# Side-chain swaps in a nanobody designed against enoyl-CoA hydratase

The starting design is a 123-residue nanobody modelled against helix, strand and loop residues of an enoyl-CoA hydratase from Oxalobacteraceae. All structures and outcomes here are computed, not measured.

Target sequence: MTLKAAFYRGTRPGLAGIYNRLVRWWTRSPYSHVELVLYESVLHGRSLAASASNMDGGVRTKVIDFDPARWDFIELPDALAERAWQWFREHDGAPYDLVGNLQFVLAPIPHSQRRWFCSEAVAAALGIPDPWRYSPGTLASALTLMQQPAPAGFFTPIERQQ

Starting nanobody: QVQLQESGGGLVQAGGSLRLSCAASGQTPSLDFFGWFRQAPGKEREFVALIAWYSTTRYYADSVQGRFTISRDNAETTVYLQMNSLKPEDTAVYYCAAINFPLLLKKGKFQYWGQGTQVTVSS

Structure prediction before any mutation:
């Protein structure tokens, strides 16, 4: 069992940390970032993970040593791993969407299909409809429900309107 | 039926440099990851460097960080390992490895391996 979502409980220093604190405050959630763990312990306890990050220039895959004191994990069906990998492979390098993330703090903002924030990218990779609607906190709640035997169709890939 | 062929090994003095090459050939599924591994006599095979083919993301063992650089070629499926500031401890047989993500999920380890190239660093 290797596929899981990792939710970061902290904030980063500097301007990125300020942004994360605003998201946490408005969404009433301890989570400010999410990574999809595609393969655990790929290199000596370090895991292959994917997300979108402003500090990393957008959508990307990387090897992360997850500190369990700073991250909460939700296990996901392994059947989704190949689809999620293909999504991140196809979208690698897509820019980060700082403006779209503000929808959770300010007001409804028109969403871009070309830019991605962290929870949006993870939700899209898992086939969740309207992934732009999910903050890290709401995604954690949705995936917690899915830890039970999944209702048929919830993780079924949905064609994106283009 | 992926085949990996390493080249570029040899004898070099400490402080010197070598560049290893790994060419992939055969009927390939999309290869997602390439890695370099090494095995010194009497020791276990150890990780050296990793590249994800579709991206610029690279990862290195702590022992080679800052001295070795993994890269790829536009023309063919070829991966390089530039080894600078070589030390006698770097003496080993260097192996190229590759895998795609679906096989990594199924097997849990790299599936395609080259035959290795000897690197010897004299003091």
């Amino acid at each position: 069992m290797t596929l899981k979502a990792a939710f970061y409980r902290g904030t980063r220093p500097g301007l990125a940390g300020i942004y994360n604190r605003l998201v946490r405050w408005w969404t009433r959630s301890p989570y400010s970032h999410v990574e999809l763990v595609l393969y655990e312990s790929v290199l000596h306890g370090r895991s292959l993970a994917a997300s979108a990050s402003n500090m990393d220039g957008g959508v990307r895959t990387k090897v992360i040593d997850f500190d369990p004191a700073r991250w909460d994990f939700i296990e996901l069906p392994d059947a989704l791993a190949e689809r999620a990998w293909q999504w991140f492979r196809e979208h690698d390098g897509a820019p980060y969407d700082l403006v779209g993330n503000l929808q959770f703090v300010l007001a409804p903002i028109p969403h871009s299909q070309r830019r991605w924030f962290c929870s949006e990218a993870v939700a899209a990779a898992l086939g969740i409809p309207d992934p732009w609607r999910y903050s890290p906190g709401t995604l954690a709640s949705a995936l917690t429900l899915m830890q039970q035997p999944a209702p048929a169709g919830f993780f079924t890939p949905i064609e994106r309107q283009q | 039926q992926v085949q990996l062929q390493e080249s570029g090994g040899g004898l070099v003095q400490a402080g010197g440099s070598l560049r290893l090459s790994c060419a992939a050939s055969g009927q390939t599924p999309s290869l997602d990851f390439f890695g370099w591994f090494r095995q010194a006599p009497g020791k276990e095979r150890e990780f050296v460097a990793l590249i994800a083919w579709y991206s610029t993301t690279r990862y290195y063992a702590d022992s080679v960080q800052g001295r070795f650089t993994i890269s790829r070629d536009n023309a063919e499926t070829t991966v390089y390992l530039q080894m600078n500031s070589l030390k006698p401890e770097d003496t080993a047989v260097y192996y190229c490895a590759a895998i795609n993500f679906p096989l990594l999920l199924k097997k849990g380890k790299f599936q395609y391996w080259g035959q290795g190239t000897q690197v010897t660093v004299s003091s």

Numbering is sequential along each chain, without an antibody scheme. In the binder's CDR1, Ser30 and Asp32 engage target Arg89, while Phe33 rests on target Leu48 and Trp85. CDR2 reaches the target strand carrying Thr61 and Val63. In CDR3, Phe101 lies among target Leu38, Leu48, Ala81 and Trp85, with Leu104 and Leu105 against target Tyr39. Each design modifies the incumbent, the best nanobody so far.

## Asp32Met

Asp32Met is strongly disfavored by the calculation. The aspartate hydrogen-bonds to target Trp85 and forms a salt bridge with Arg89. The variant has no reliable pose, plausibly because neutral methionine cannot replace that carboxylate.

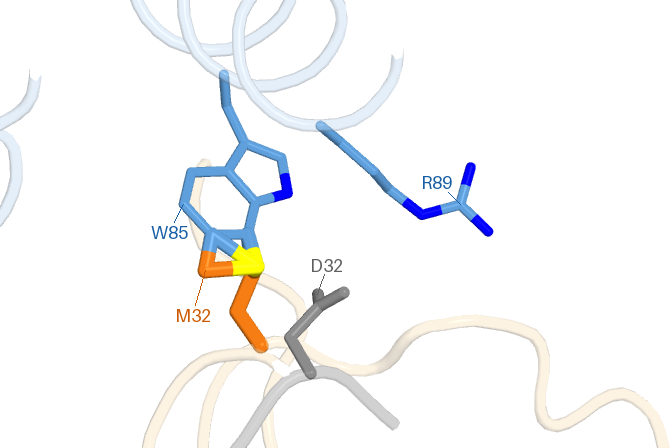
Asp32Met beside target Trp85 and Arg89, with the old side chain gray, the new one orange and target residues blue. Only one of the repeated predictions is pictured each time, with dashes for its possible hydrogen bonds; the text goes by what most predictions agree on, which may be fewer bonds.

## Thr57Pro+Phe101Tyr+Leu104Phe

With Thr57Pro+Phe101Tyr+Leu104Phe, the modelled interaction gets much weaker. Proline removes the hydroxyl and backbone NH from a residue that hydrogen-bonds to the backbone of target Thr61, while both CDR3 side chains grow. The binder's placement is uncertain, and no swap can be blamed alone.

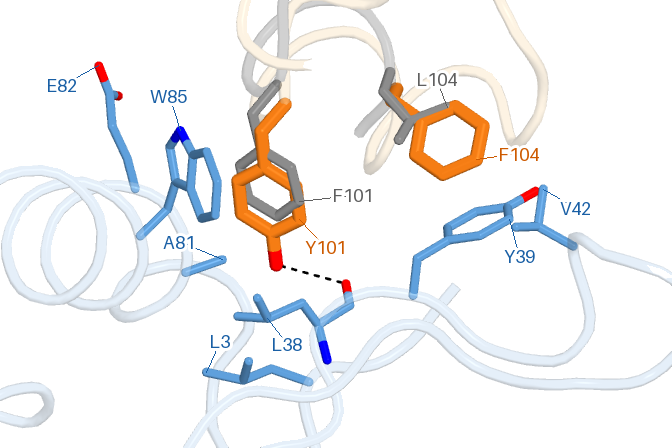
Phe101Tyr+Leu104Phe among target Leu38, Tyr39, Ala81 and Trp85.

## Tyr54Met+Tyr59Gln+Leu104Lys

The calculation heavily disfavors Tyr54Met+Tyr59Gln+Leu104Lys. In the incumbent, Tyr54 leans on target Arg89, Tyr59 on target Leu43, Arg46 and Val63, and Leu104 on target Tyr39. Flexible replacements may cover these surfaces poorly, although no dependable pose emerges to show it.

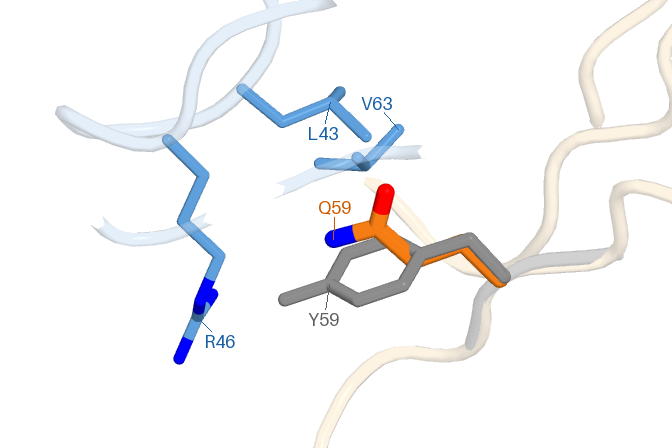
Tyr59Gln, laid onto the earlier design's pose, with target Leu43, Arg46 and Val63.

## Leu50Met+Tyr54Asn+Gly108Trp

Leu50Met+Tyr54Asn+Gly108Trp weakens the modelled interaction. Binder Leu50 only grazes target Leu43 and Val63, as binder Gly108 does target Tyr39. Tryptophan may crowd that edge, and asparagine gives up the ring against target Arg89, but the new contacts cannot be assigned.

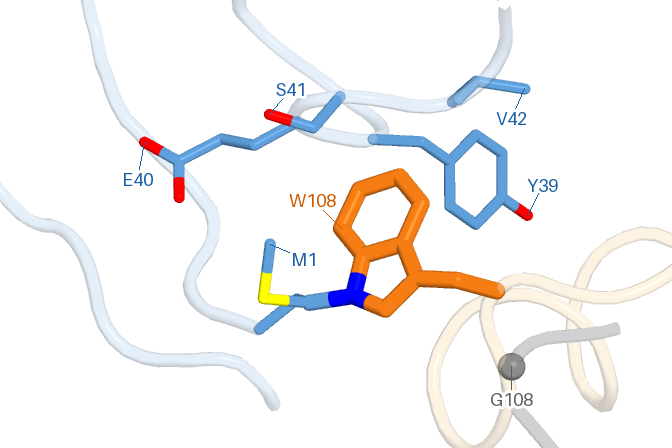
Gly108Trp near target Met1, Tyr39, Glu40 and Val42.

## Tyr59Phe+Phe101Leu+Leu105Phe

Tyr59Phe+Phe101Leu+Leu105Phe is disfavored by a wide margin, and the predicted complex is unreliable. Binder position 59 loses its hydroxyl, the likely hydrogen-bond partner of target Arg46, and the side chains meeting target Ala81 change shape. Keeping these positions hydrophobic appears insufficient.

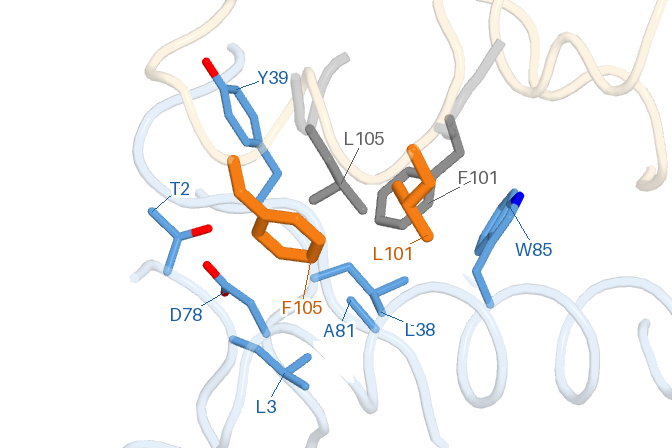
Phe101Leu+Leu105Phe with target Leu38, Tyr39, Asp78, Ala81 and Trp85.

## Phe101Arg

Phe101Arg alone makes the modelled interaction far weaker. Phenylalanine occupies the nonpolar patch formed by target Leu38, Leu48, Ala81 and Trp85. Arginine finds no convincing arrangement, probably because burying its charge there is costly.

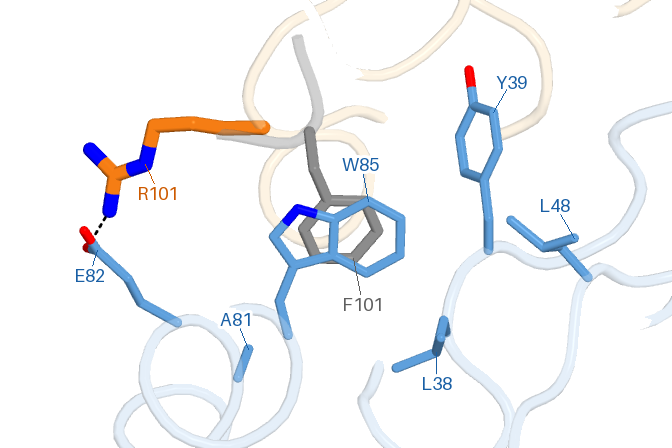
Phe101Arg among target Leu38, Leu48, Ala81 and Trp85.

## Ala52Ile

Ala52Ile is favored by the calculation and replaces the starting design as the incumbent. Alanine makes no consistent contact, whereas isoleucine lightly brushes target Leu48, Thr61 and Trp85. The larger nonpolar side chain probably fills spare room beside the hydrophobic patch.

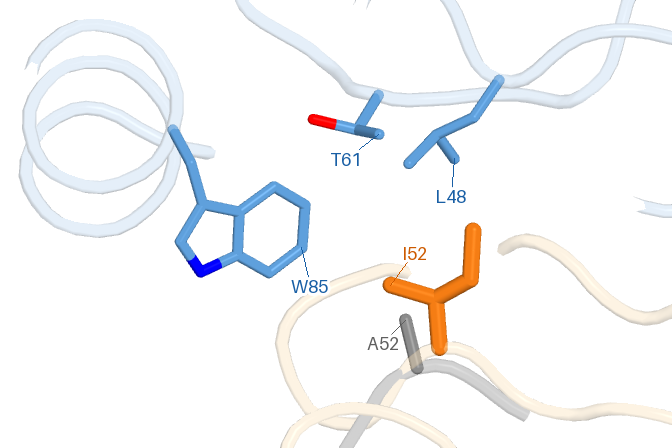
Ala52Ile with target Leu48, Thr61 and Trp85.

## Asp32Leu+Ser55Lys+Tyr59Trp+Leu104Met

Against the new incumbent, Asp32Leu+Ser55Lys+Tyr59Trp+Leu104Met is strongly disfavored and yields no trustworthy pose. The charge partner of target Arg89 is again removed. Bulkier tryptophan also replaces binder Tyr59, which now hydrogen-bonds to the backbone of target Val63, so several causes are possible.

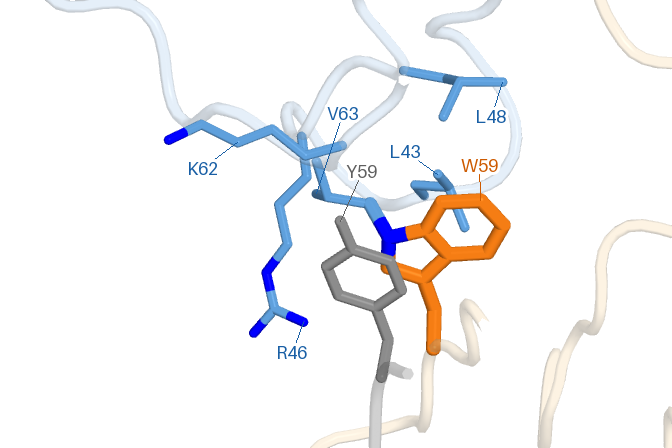
Tyr59Trp beside target Leu43, Arg46 and Val63.

## Tyr54His+Phe101Tyr+Leu105Tyr

With Tyr54His+Phe101Tyr+Leu105Tyr, the modelled interaction gets stronger, and all three swaps join Ile52 in the incumbent. His54 keeps the contact with target Arg89 and extends to Trp85 and Asp92. Binder Tyr101 stays on the nonpolar patch and adds a hydrogen bond to the backbone of target Leu38.

Binder Tyr105 gives up leucine's packing on target Met1 and Tyr39, but retains Ala81 and hydrogen-bonds to Asp78 and the Leu3 backbone. Both tyrosines seem to suit a nonpolar surface with polar groups at its rim, although the gain cannot be divided among the swaps. Phe101Tyr also appeared in a disfavored design, which suggests that the accompanying changes matter.

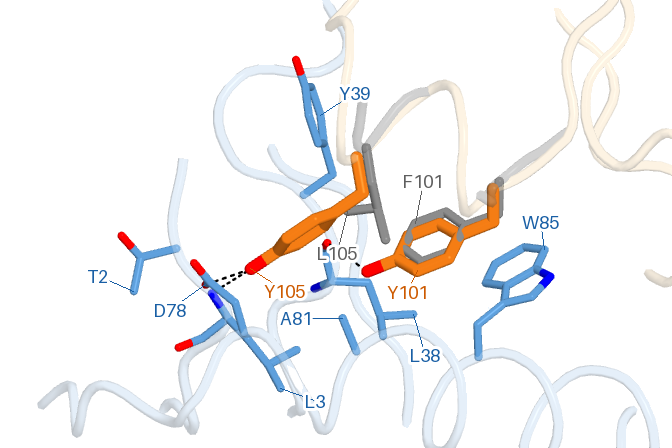
Phe101Tyr+Leu105Tyr with target Leu3, Leu38, Asp78, Ala81 and Trp85.

## Phe33Met+His54Arg+Thr57Arg+Pro102Leu

The calculation disfavors Phe33Met+His54Arg+Thr57Arg+Pro102Leu. Binder Arg54 lies close to target Arg89 and binder Arg57 close to target Arg60, so repulsion may outweigh a new hydrogen bond to the backbone of target Asp56. The binder also loses the Asp32 salt bridge and the packing of position 33 on target Trp85. Leucine at 102 preserves proline's contact with target Glu82.

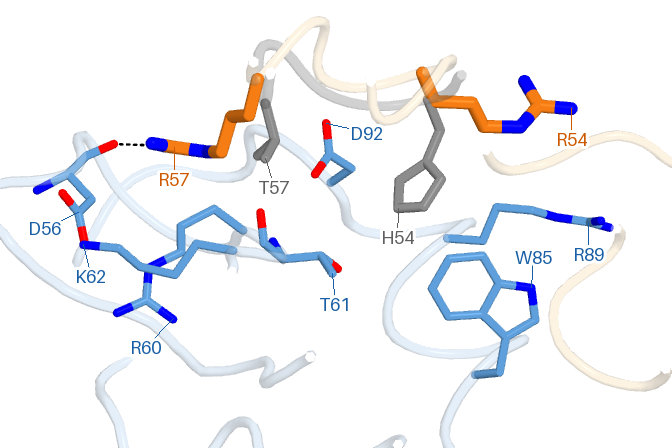
His54Arg+Thr57Arg near target Asp56, Arg60, Thr61 and Arg89.

## Ser55Gly+Leu104Pro+Tyr105Leu

Ser55Gly+Leu104Pro+Tyr105Leu leaves the modelled interaction much weaker and the pose unresolved. Leucine at 105 cannot reproduce tyrosine's side-chain hydrogen bonding, and proline may distort CDR3 where it meets target Tyr39.

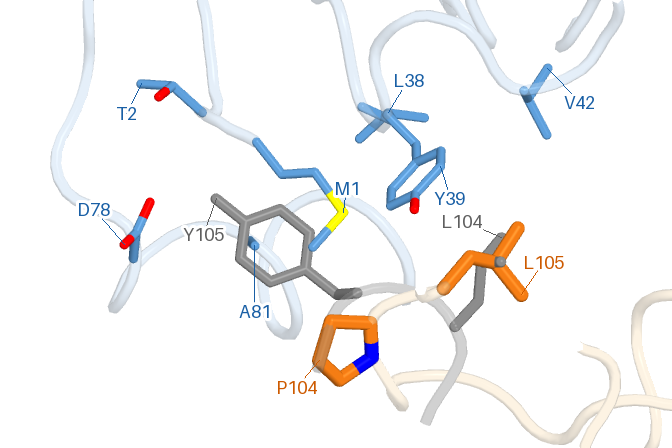
Leu104Pro+Tyr105Leu, laid onto the earlier design's pose, with target Tyr39, Asp78 and Ala81.

## Phe33Ile+Tyr101His+Tyr105Ser

Phe33Ile+Tyr101His+Tyr105Ser is sharply disfavored by the calculation. Each swap shrinks an aromatic side chain, presumably leaving target Leu48, Ala81 and Trp85 less well covered. The predicted geometry is too uncertain to confirm this.

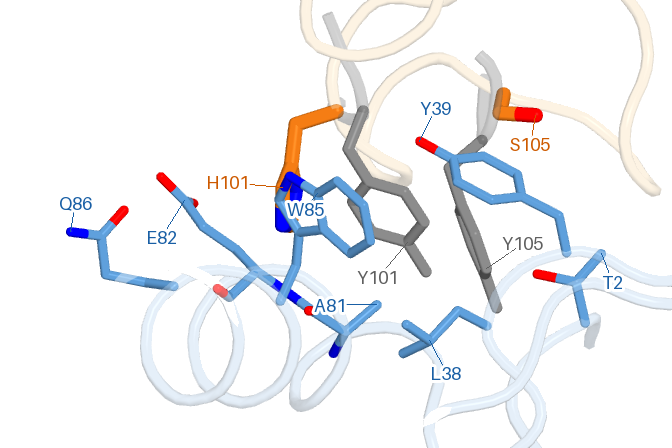
Tyr101His+Tyr105Ser among target Leu38, Tyr39, Ala81 and Trp85.

## Ser55Asp+Tyr59His+Tyr105Asn

After Ser55Asp+Tyr59His+Tyr105Asn, the modelled interaction is far weaker. Binder Asn105 only skims the surface around target Asp78, without tyrosine's hydrogen bonds, and binder Tyr101 loses target Leu48. The new Asp55 hydrogen-bonds to target Thr61 but sits near the like charge of target Asp92. These costs apparently dominate, even though binder His59 still meets target Leu43 and Val63, and binder Ile52 packs more closely.

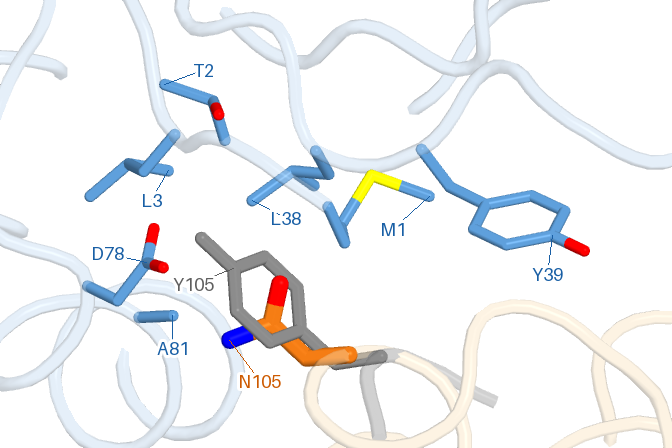
Tyr105Asn with target Met1, Leu3, Leu38, Asp78 and Ala81.

## Ile52Thr+Tyr101Lys+Leu104Val+Tyr105Pro

The calculation strongly disfavors Ile52Thr+Tyr101Lys+Leu104Val+Tyr105Pro and cannot place the binder securely. The tyrosines bonded to target Leu38, Leu3 and Asp78 are gone, and a charge enters the position facing the nonpolar patch. Either change could contribute, as could shortening binder Ile52 and Leu104.

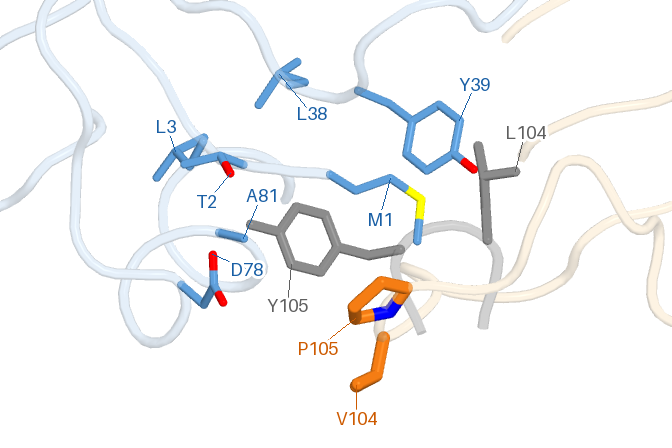
Leu104Val+Tyr105Pro, laid onto the earlier design's pose, with target Leu3, Tyr39 and Asp78.

## Tyr101Arg

Tyr101Arg greatly weakens the modelled interaction, leaving no credible pose. It removes the ring against target Trp85 and the hydroxyl near the Leu38 backbone. Like Phe101Arg, this isolated swap suggests that the patch accommodates a positive charge poorly.

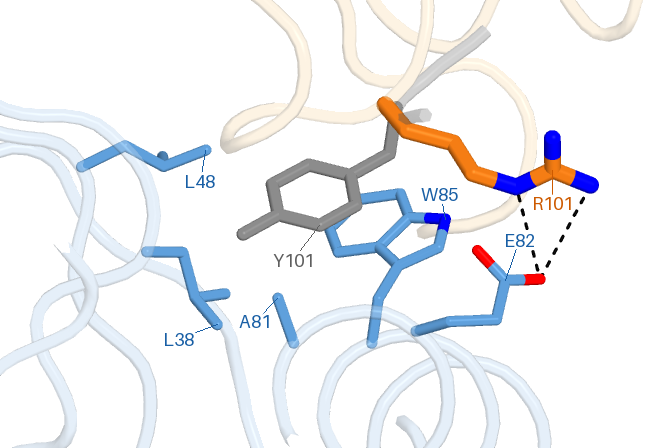
Tyr101Arg among target Leu38, Leu48, Ala81, Glu82 and Trp85.

## Ser55Ala+Thr56Gly+Thr57Lys+Asn100Ser

Ser55Ala+Thr56Gly+Thr57Lys+Asn100Ser is favored by the calculation and becomes the incumbent. Lys57 keeps threonine's hydrogen bond to the backbone of target Thr61. Binder position 55 remains at the fringe of target Thr61 and Asp92, while positions 56 and 100 still make no lasting contact. These unchanged contacts do not explain the gain.

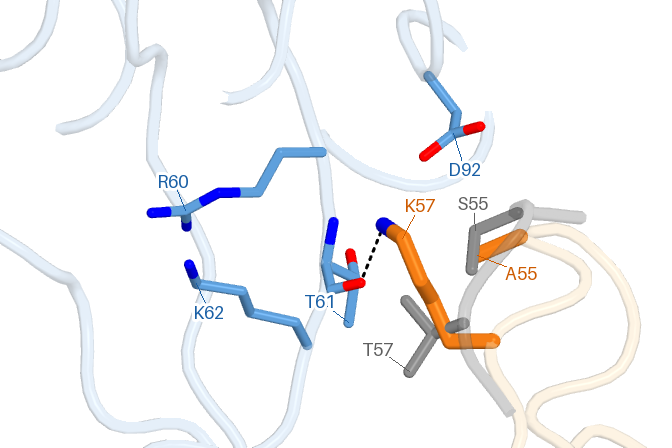
Ser55Ala+Thr57Lys near target Arg60, Thr61, Lys62 and Asp92.

## The resulting design and its interface

The best design overall carries Ala52Ile+Tyr54His+Ser55Ala+Thr56Gly+Thr57Lys+Asn100Ser+Phe101Tyr+Leu105Tyr. The calculation favors it far above the starting design, and its interface is predicted with moderate confidence.

Final nanobody: QVQLQESGGGLVQAGGSLRLSCAASGQTPSLDFFGWFRQAPGKEREFVALIIWHAGKRYYADSVQGRFTISRDNAETTVYLQMNSLKPEDTAVYYCAAISYPLLYKKGKFQYWGQGTQVTVSS

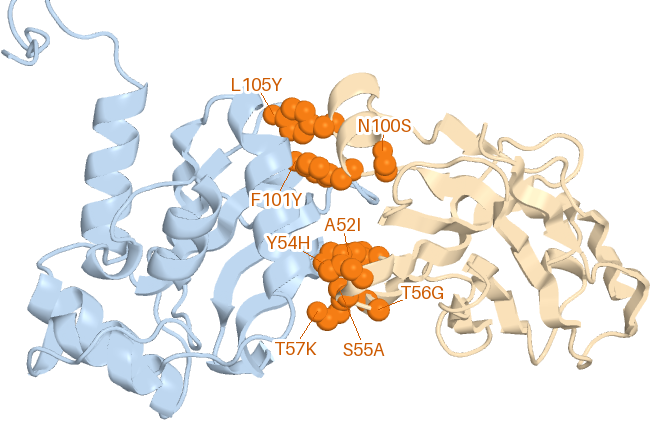
The whole final complex, with the target pale blue, the binder pale orange and side chains that differ from the start as orange spheres.

The predictions favor a binder that covers target Leu38, Leu48, Ala81 and Trp85 with aromatic rings at positions 33 and 101, supported by isoleucine at 52. Tyrosines at 101 and 105 add hydrogen bonds to the target's backbone and Asp78. Around this core, the favored binder keeps Ser30 and Asp32 opposite target Arg89, rings at 54 and 59, a hydrogen bond from 57 to target Thr61, and leucine at 104 against target Tyr39.

Single swaps argue most directly against arginine at 101 and against trading the acid at 32 for methionine. Less certainly, because the evidence comes from combined swaps, the predictions disfavor smaller side chains at the aromatic positions, prolines at 57, 104 or 105, and charges that end up close to like charges on target Arg60, Arg89 or Asp92. Positive charge at 57 is not itself excluded, since the most favored design has lysine there.